# Designing a minibinder against an SsgA family regulator

The target is the SsgA family sporulation/cell division regulator from Streptacidiphilus neutrinimicus.

Target sequence: MVLEDRVTVTVHSETSGRFSLLCTLRYSPADPYAVQLLFPRLVAHTKPNAWSFSRELLTAGLEGPAGLGDVRVRPAADDQVAMTLYGKNGTATLTVNADRLRSFLLLTQGAVPPGTESRLIDWDLLSEQLSSHTS

Starting binder: MAEVKIEVNIVKNKKDRIVRADVLFYVRNNKDEPWQQFYKLTFPNENPEQSATDAITLLQGRDAAKEGKKLIEKQGYKVTIEEKEKEEEQ

This is the structural model for those sequences.
């Protein structure tokens, strides 16, 4: 079951300035490690209309600064969460209401509990192959 | 004592972006024997044009290695995890 919530996202770009958009948070159990942020098609030719973020990174970022590679997530002023992308031509930051993101992540955790994301992997086949190599 | 090694290979393209994570499982019956690969998982980065998807792919590989380690240790094996970076071949 795909989960969605509409949220206002504020973009802080060094080159484009500050603006807000009504975006969609999306989560699918078929891609259980990722939360997508969908942008309106009003900006169709400059960037993909969807950005994927690690669910674990977003969850950690609600509690304190967290980062993995080119992405940093942290609590921000005014009950916001900031997601900073480090790019070749500068840095962009997205902010979204922390309570809205937290509520959405809790719904995803009900659908696919953390620690069970790998349930589609064929662990029985792994065990069979391991046994055949050690007997 | 039989041992298992799990290798997480983070494969990057020429732009230093993650294109996939390969998780390779090796076993040997004792320290004097060579490692034998017995299982492989691959997690492709479905959208490598976004920098944020590197983190998702990395987590898929690392989490699969952690879950594999737990499962294999419950079966009585000693398990180690290694992480390596690889460059994509054309």
């Amino acid at each position: 079951m795909v989960l969605e919530d509409r949220v206002t996202v504020t973009v802080h770009s060094e080159t484009s300035g500050r603006f807000s958009l009504l975006c969609t948070l999306r989560y699918s159990p078929a891609d259980p490690y990722a939360v997508q942020l969908l942008f309106p098609r009003l900006v169709a030719h400059t960037k993909p209309n969807a950005w994927s973020f690690s669910r674990e990174l977003l969850t950690a970022g609600l509690e304190g600064p967290a980062g993995l590679g080119d992405v940093r997530v942290r609590p921000a002023a005014d009950d916001q969460v900031a997601m900073t992308l480090y790019g070749k031509n500068g840095t962009a930051t997205l902010t979204v209401n922390a309570d809205r993101l937290r509520s959405f992540l809790l719904l995803t955790q009900g659908a696919v509990p953390p620690g069970t994301e790998s349930r589609l992997i064929d662990w029985d086949l792994l065990s069979e192959q391991l046994s055949s190599h050690t007997s | 004592m039989a041992e298992v090694k799990i290798e997480v290979n983070i494969v990057k393209n020429k732009k230093d972006r993650i294109v996939r994570a390969d998780v390779l499982f090796y076993v040997r019956n004792n320290k004097d024997e060579p490692w034998q690969q017995f299982y492989k998982l691959t997690f492709p980065n479905e959208n490598p044009e976004q920098s944020a998807t590197d983190a998702i792919t990395l987590l898929q590989g690392r989490d699969a290695a952690k879950e594999g380690k737990k499962l294999i240790e419950k079966q009585g094996y000693k398990v180690t995890i290694e992480e390596k970076e690889k460059e994509e071949e054309q």

All structures and binding outcomes here are computed, not measured.

## Step 1: F25Y

Binder F25, on strand 2, rests against target L126. Would F25Y make the binder better?

Result: Probably, yes, and this variant becomes the parent, the best design so far. Y25 keeps the L126 contact, while binder K15 approaches the like-charged target K88. Neither explains the predicted gain.

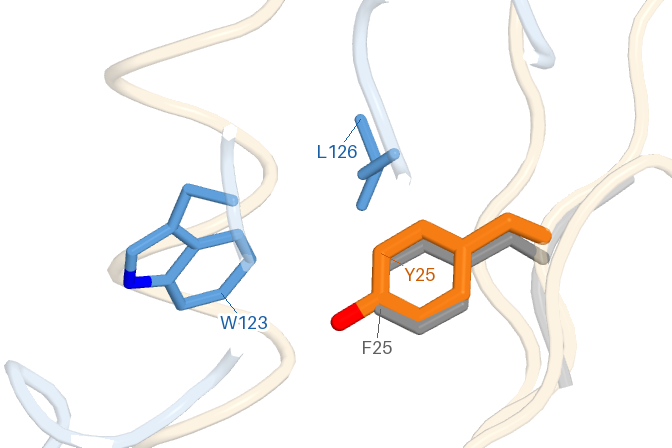
F25Y near target W123 and L126, with the old side chain gray, the new one orange and target residues blue. In every panel, a dashed line is a polar contact in that particular model; the text counts only contacts that most of the models share.

## Step 2: Y25F+Q36E

Binder Y25 touches target L126, and Q36, on strand 3, touches target H133. Does Y25F+Q36E outperform the parent?

Result: No, it is predicted to underperform. Both contacts persist, and E36 adds a hydrogen bond to H133. Undoing step 1 may outweigh that bond, though Q36E is never tested alone.

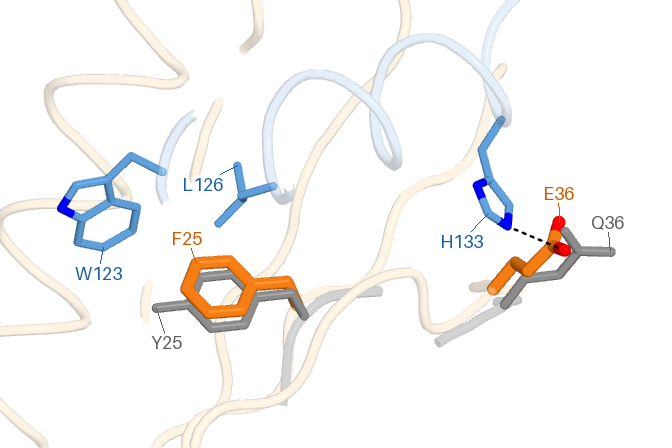
Y25F+Q36E near target W123, L126 and H133.

## Step 3: I56M+D63Y

On the binder's helix, I56 nestles against target A34, S52, F53 and S54, while D63 hydrogen-bonds to target Y33 near the like-charged E117. Will I56M+D63Y let the binder engage more strongly?

Result: No, much less strongly in the prediction, which finds no reliable binding arrangement. Flexible methionine may fit less snugly than branched isoleucine, or tyrosine may be too bulky.

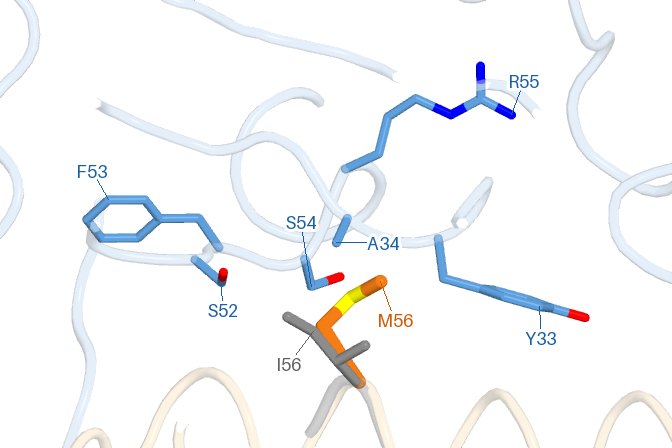
I56M overlaid on the parent's pose, near target A34, S52, F53 and S54.

## Step 4: R17Q+I56M

Binder loop residue R17 forms a salt bridge with target D70, and I56 sits against target A34 and S52 to S54. How would a binder carrying R17Q+I56M fare?

Result: Likely worse than the parent, with its placement uncertain. Neutral glutamine cannot form a salt bridge, though the recurring methionine is also suspect.

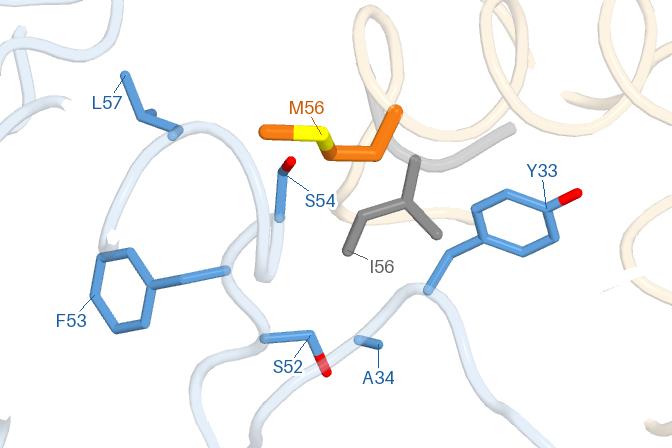
I56M overlaid on the parent's pose, near target Y33, A34, F53 and L57.

## Step 5: Y25L

Binder Y25 lies against target L126. Does Y25L weaken binding?

Result: Yes, sharply, according to the prediction, and no convincing complex emerges. Phenylalanine and tyrosine both support docking, so this position probably needs an aromatic ring's broad face.

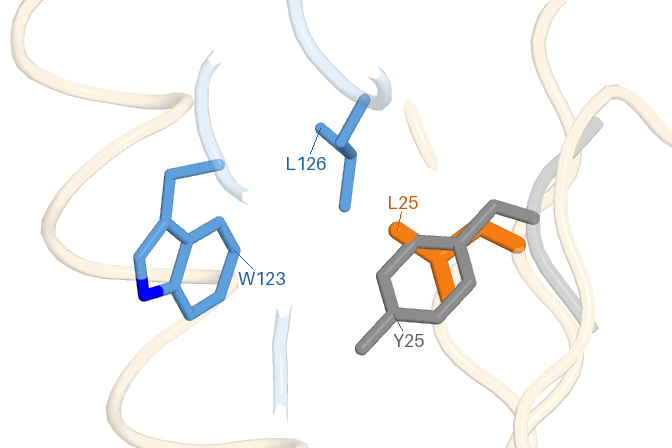
Y25L near target W123 and L126.

## Step 6: N29Y+Q75T

Binder loop residue N29 grazes target H133, T134 and S135, while helix residue Q75 hydrogen-bonds to target S127. Would the binder bind better or worse after N29Y+Q75T?

Result: Far worse, by prediction, with no dependable docking. Threonine may be too short to reach S127, or tyrosine may crowd the target's tail.

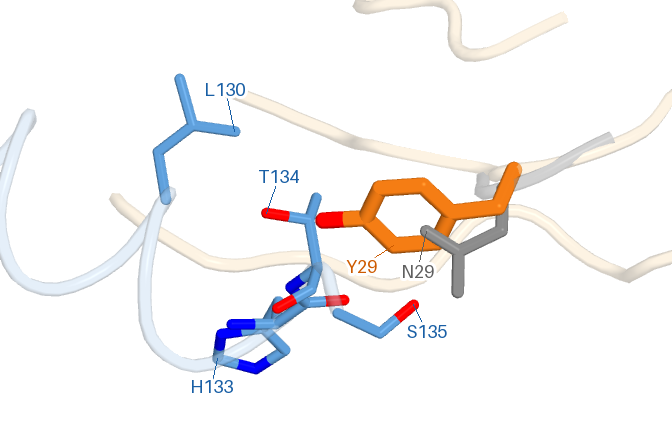
N29Y overlaid on the parent's pose, near target H133, T134 and S135.

## Step 7: R17N+V27A

Binder R17 pairs with target D70, and V27, on strand 2, meets target L130 and H133. Would R17N+V27A improve the binder?

Result: Probably not; it looks much worse and cannot be placed reliably. Losing the positive charge, shrinking the hydrophobic contact, or both could be responsible.

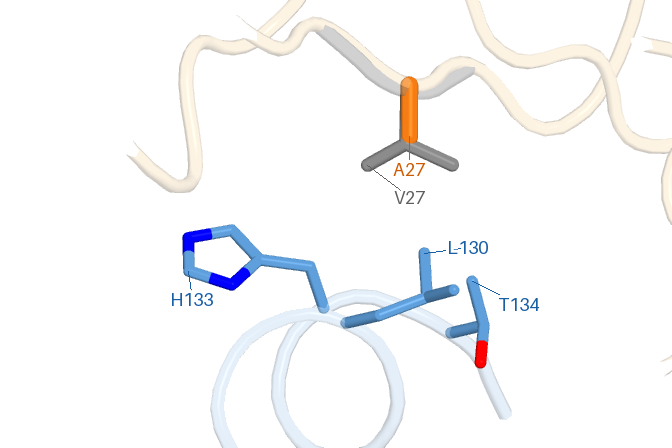
V27A overlaid on the parent's pose, near target L130, H133 and T134.

## Step 8: N29L+L59E

Binder N29 only brushes target H133 to S135, and helix residue L59 leans on target Y33. Does N29L+L59E outperform the parent?

Result: Yes, by a large predicted margin, making it the new parent. L29 settles against target T134. E59 keeps Y33 and hydrogen-bonds to target S54, despite touching the like-charged E56. Binder A55 also gains contact with target L68. Better packing and the new bond may both contribute.

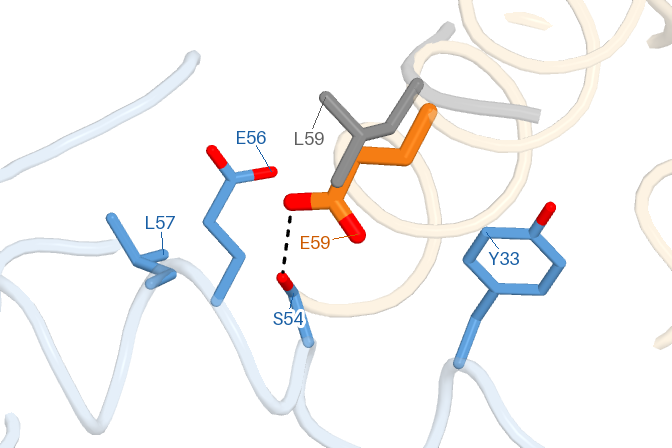
L59E near target Y33, S54, E56 and L57.

## Step 9: R17E+Q50S

Binder R17 pairs with target D70. Binder loop residue Q50 touches target W51 and hydrogen-bonds to the backbone of target A50 and S52. Will R17E+Q50S let the binder engage more strongly?

Result: No, it is expected to bind far less strongly, and its position is unresolved. Glutamate would likely repel D70, and serine may fall short of the backbone.

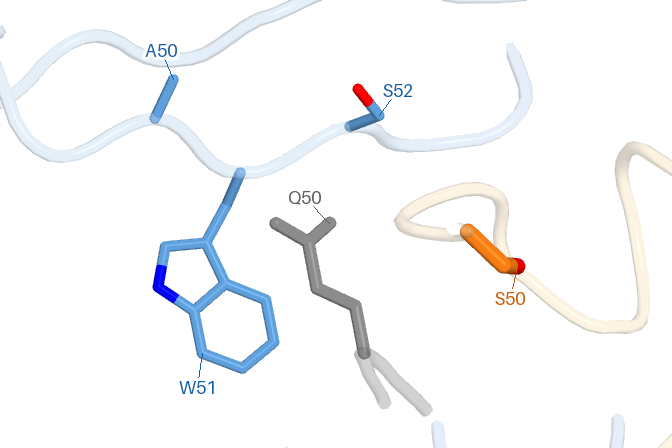
Q50S overlaid on the parent's pose, near target A50, W51 and S52.

## Step 10: S51T+E59H

Binder S51, on the helix, touches target D70, while E59 contacts target Y33 and E56 and bonds to S54. How would S51T+E59H fare?

Result: Likely worse than the parent. T51 and H59 keep the packing, but the S54 hydrogen bond disappears. That loss may matter more than relieving repulsion from E56, though threonine could share the blame.

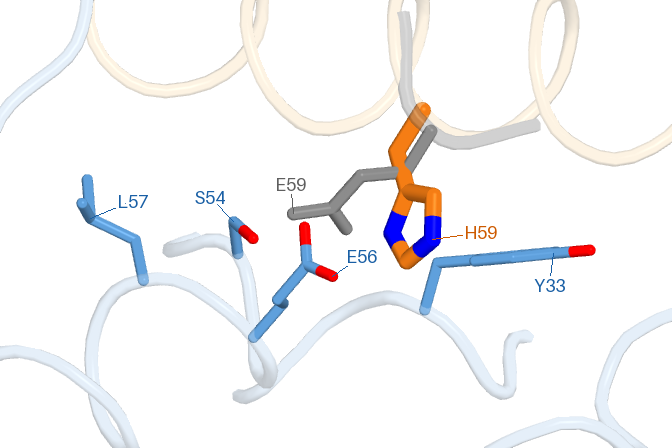
E59H near target Y33, S54, E56 and L57.

## Step 11: S51Y+D63F

Binder S51 sits against target D70, and D63 bonds to target Y33. Does S51Y+D63F weaken binding?

Result: Yes, the predicted loss is large. The binder shifts, leaving Y51 scarcely touching target A50 and S52. F63 meets target Y33 and S118 without hydrogen bonding. Binder D16 reaches target K88, but Q50 loses target A50 and W51. One or both rings probably disturb the helix's seating.

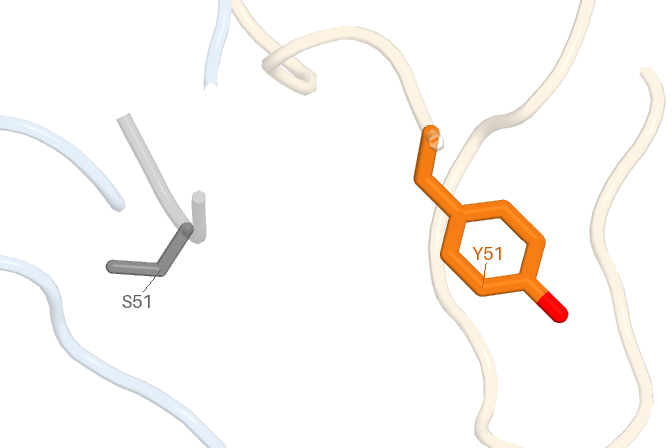
S51Y, with the old binder overlaid on the new pose and no target residue close enough to draw.

## Step 12: Q37F

Binder Q37, on strand 3, makes only glancing contact with target H133. Would binding be better or worse after Q37F?

Result: Worse, the prediction suggests. F37 stays peripheral, so its ring probably buries little. Binder T53 gains contact with target S52, while Y39 loses its hydrogen bond to the target D122 backbone. The contacts offer no firm explanation.

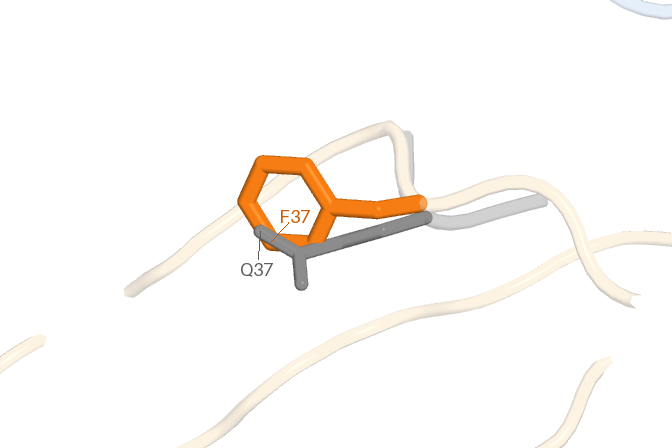
Q37F, with no target residue close enough to draw.

## Step 13: F38W+G68R

Binder F38, on strand 3, fits among target L126, Q129, L130 and H133, and helix residue G68 skims target W123. Would F38W+G68R make the binder better?

Result: Probably not; it looks far worse, with no credible complex. Both substitutions add bulk, and either could overfill the space against this target helix.

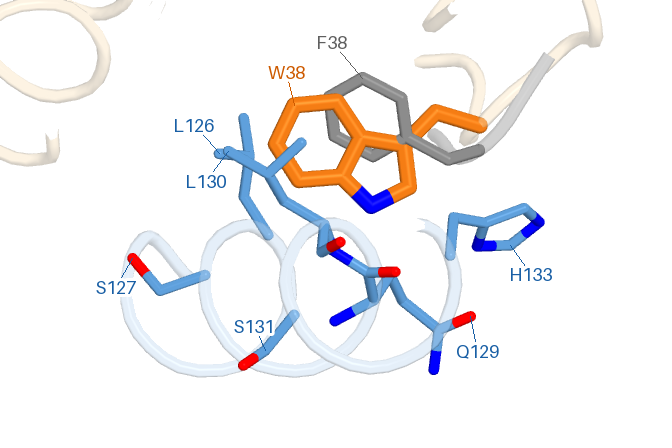
F38W overlaid on the parent's pose, near target L126, Q129, L130 and H133.

## Step 14: Q50N+E59Q

Binder Q50 bonds to the backbone of target A50 and S52, and E59 to target S54. Does Q50N+E59Q outperform the parent?

Result: No, its computed binding is weaker. N50 still touches target W51, and Q59 target Y33 and E56, but those hydrogen bonds vanish. Glutamine's reach at 50 and a carboxylate at 59 may both matter.

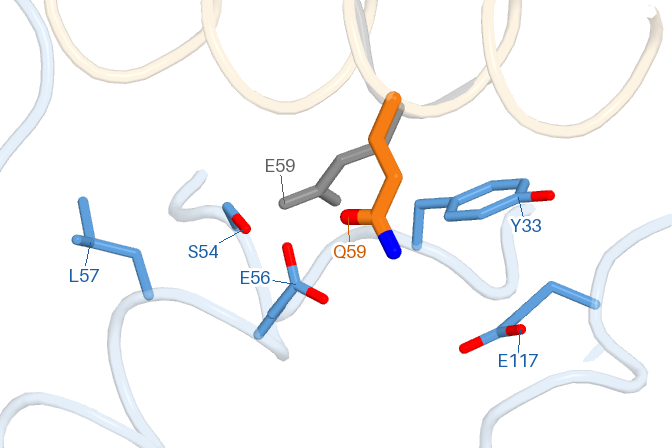
E59Q near target Y33, S54, E56 and E117.

## Step 15: Y39F+A52S

Binder Y39, on strand 3, covers target L125 and L126 and bonds to the D122 backbone. Binder helix residue A52 touches target F53 and V71. Will Y39F+A52S let the binder engage more strongly?

Result: Yes, stronger binding is predicted, and this becomes the parent. F39 keeps both leucines but gives up the bond. Binder S52 keeps F53, loses V71 and hydrogen-bonds to the backbone of target S52. That new bond may help, though neither substitution is tested alone.

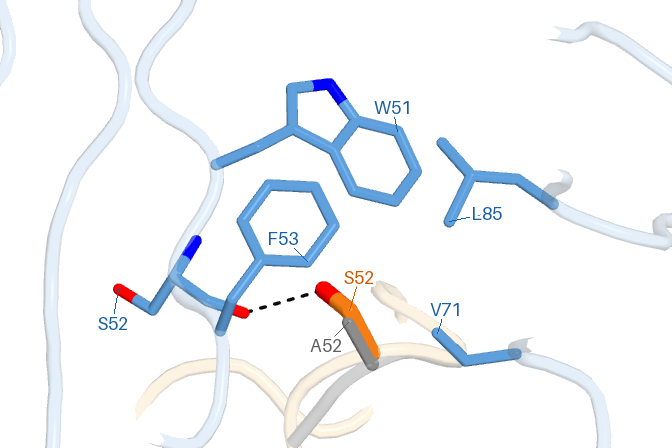
A52S near target S52, F53 and V71.

## Step 16: S52D+Q60R

Binder S52 touches target F53 and bonds to the target S52 backbone, while helix residue Q60 rests on target Y33. How would S52D+Q60R fare?

Result: Likely much worse than the parent. D52 touches target F53 and V71 and bonds to the S54 backbone instead, while R60 keeps Y33. Binder Q50 gains target P48, but the R17 salt bridge breaks, and binder A55 and L58 leave target L68. Charged aspartate may sit poorly in this hydrophobic spot, though arginine could contribute.

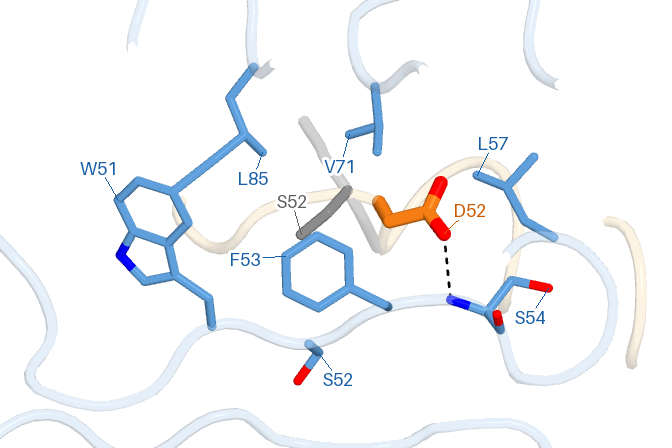
S52D near target S52, F53, S54 and V71.

## What the target wants

The best design comes from step 15. It carries F25Y+N29L+Y39F+A52S+L59E and is predicted to bind far better than the start.

Final binder: MAEVKIEVNIVKNKKDRIVRADVLYYVRLNKDEPWQQFFKLTFPNENPEQSSTDAITLEQGRDAAKEGKKLIEKQGYKVTIEEKEKEEEQ

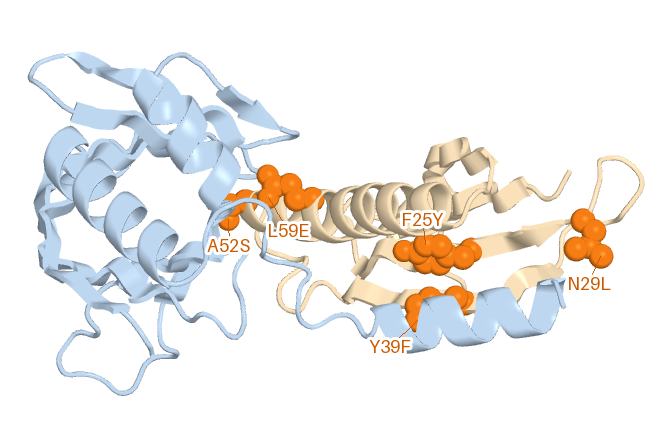
The final complex, with the target pale blue, the binder pale orange and side chains that differ from the start as orange spheres.

The predictions favor hydrophobic cover for the target helix running from W123 to T134. Binder position 25 prefers an aromatic ring, with tyrosine ahead of phenylalanine, supported by V27, L29, F38, F39, L71, I72 and Y77.

Along target A50 to S54, they favor branched, hydrophobic I56 amid hydrogen-bonding partners: long Q50, small S52 and acidic E59. Further out, they favor keeping binder R17 opposite target D70, D63 on target Y33 and Q75 on target S127.

The predictions disfavor leucine at binder position 25 and phenylalanine at 37. Judging less certainly from paired substitutions, they also argue against removing the positive charge at 17, shortening 27, 50 or 75, using methionine at 56 or aspartate at 52, and adding bulk at 38, 51, 63 or 68.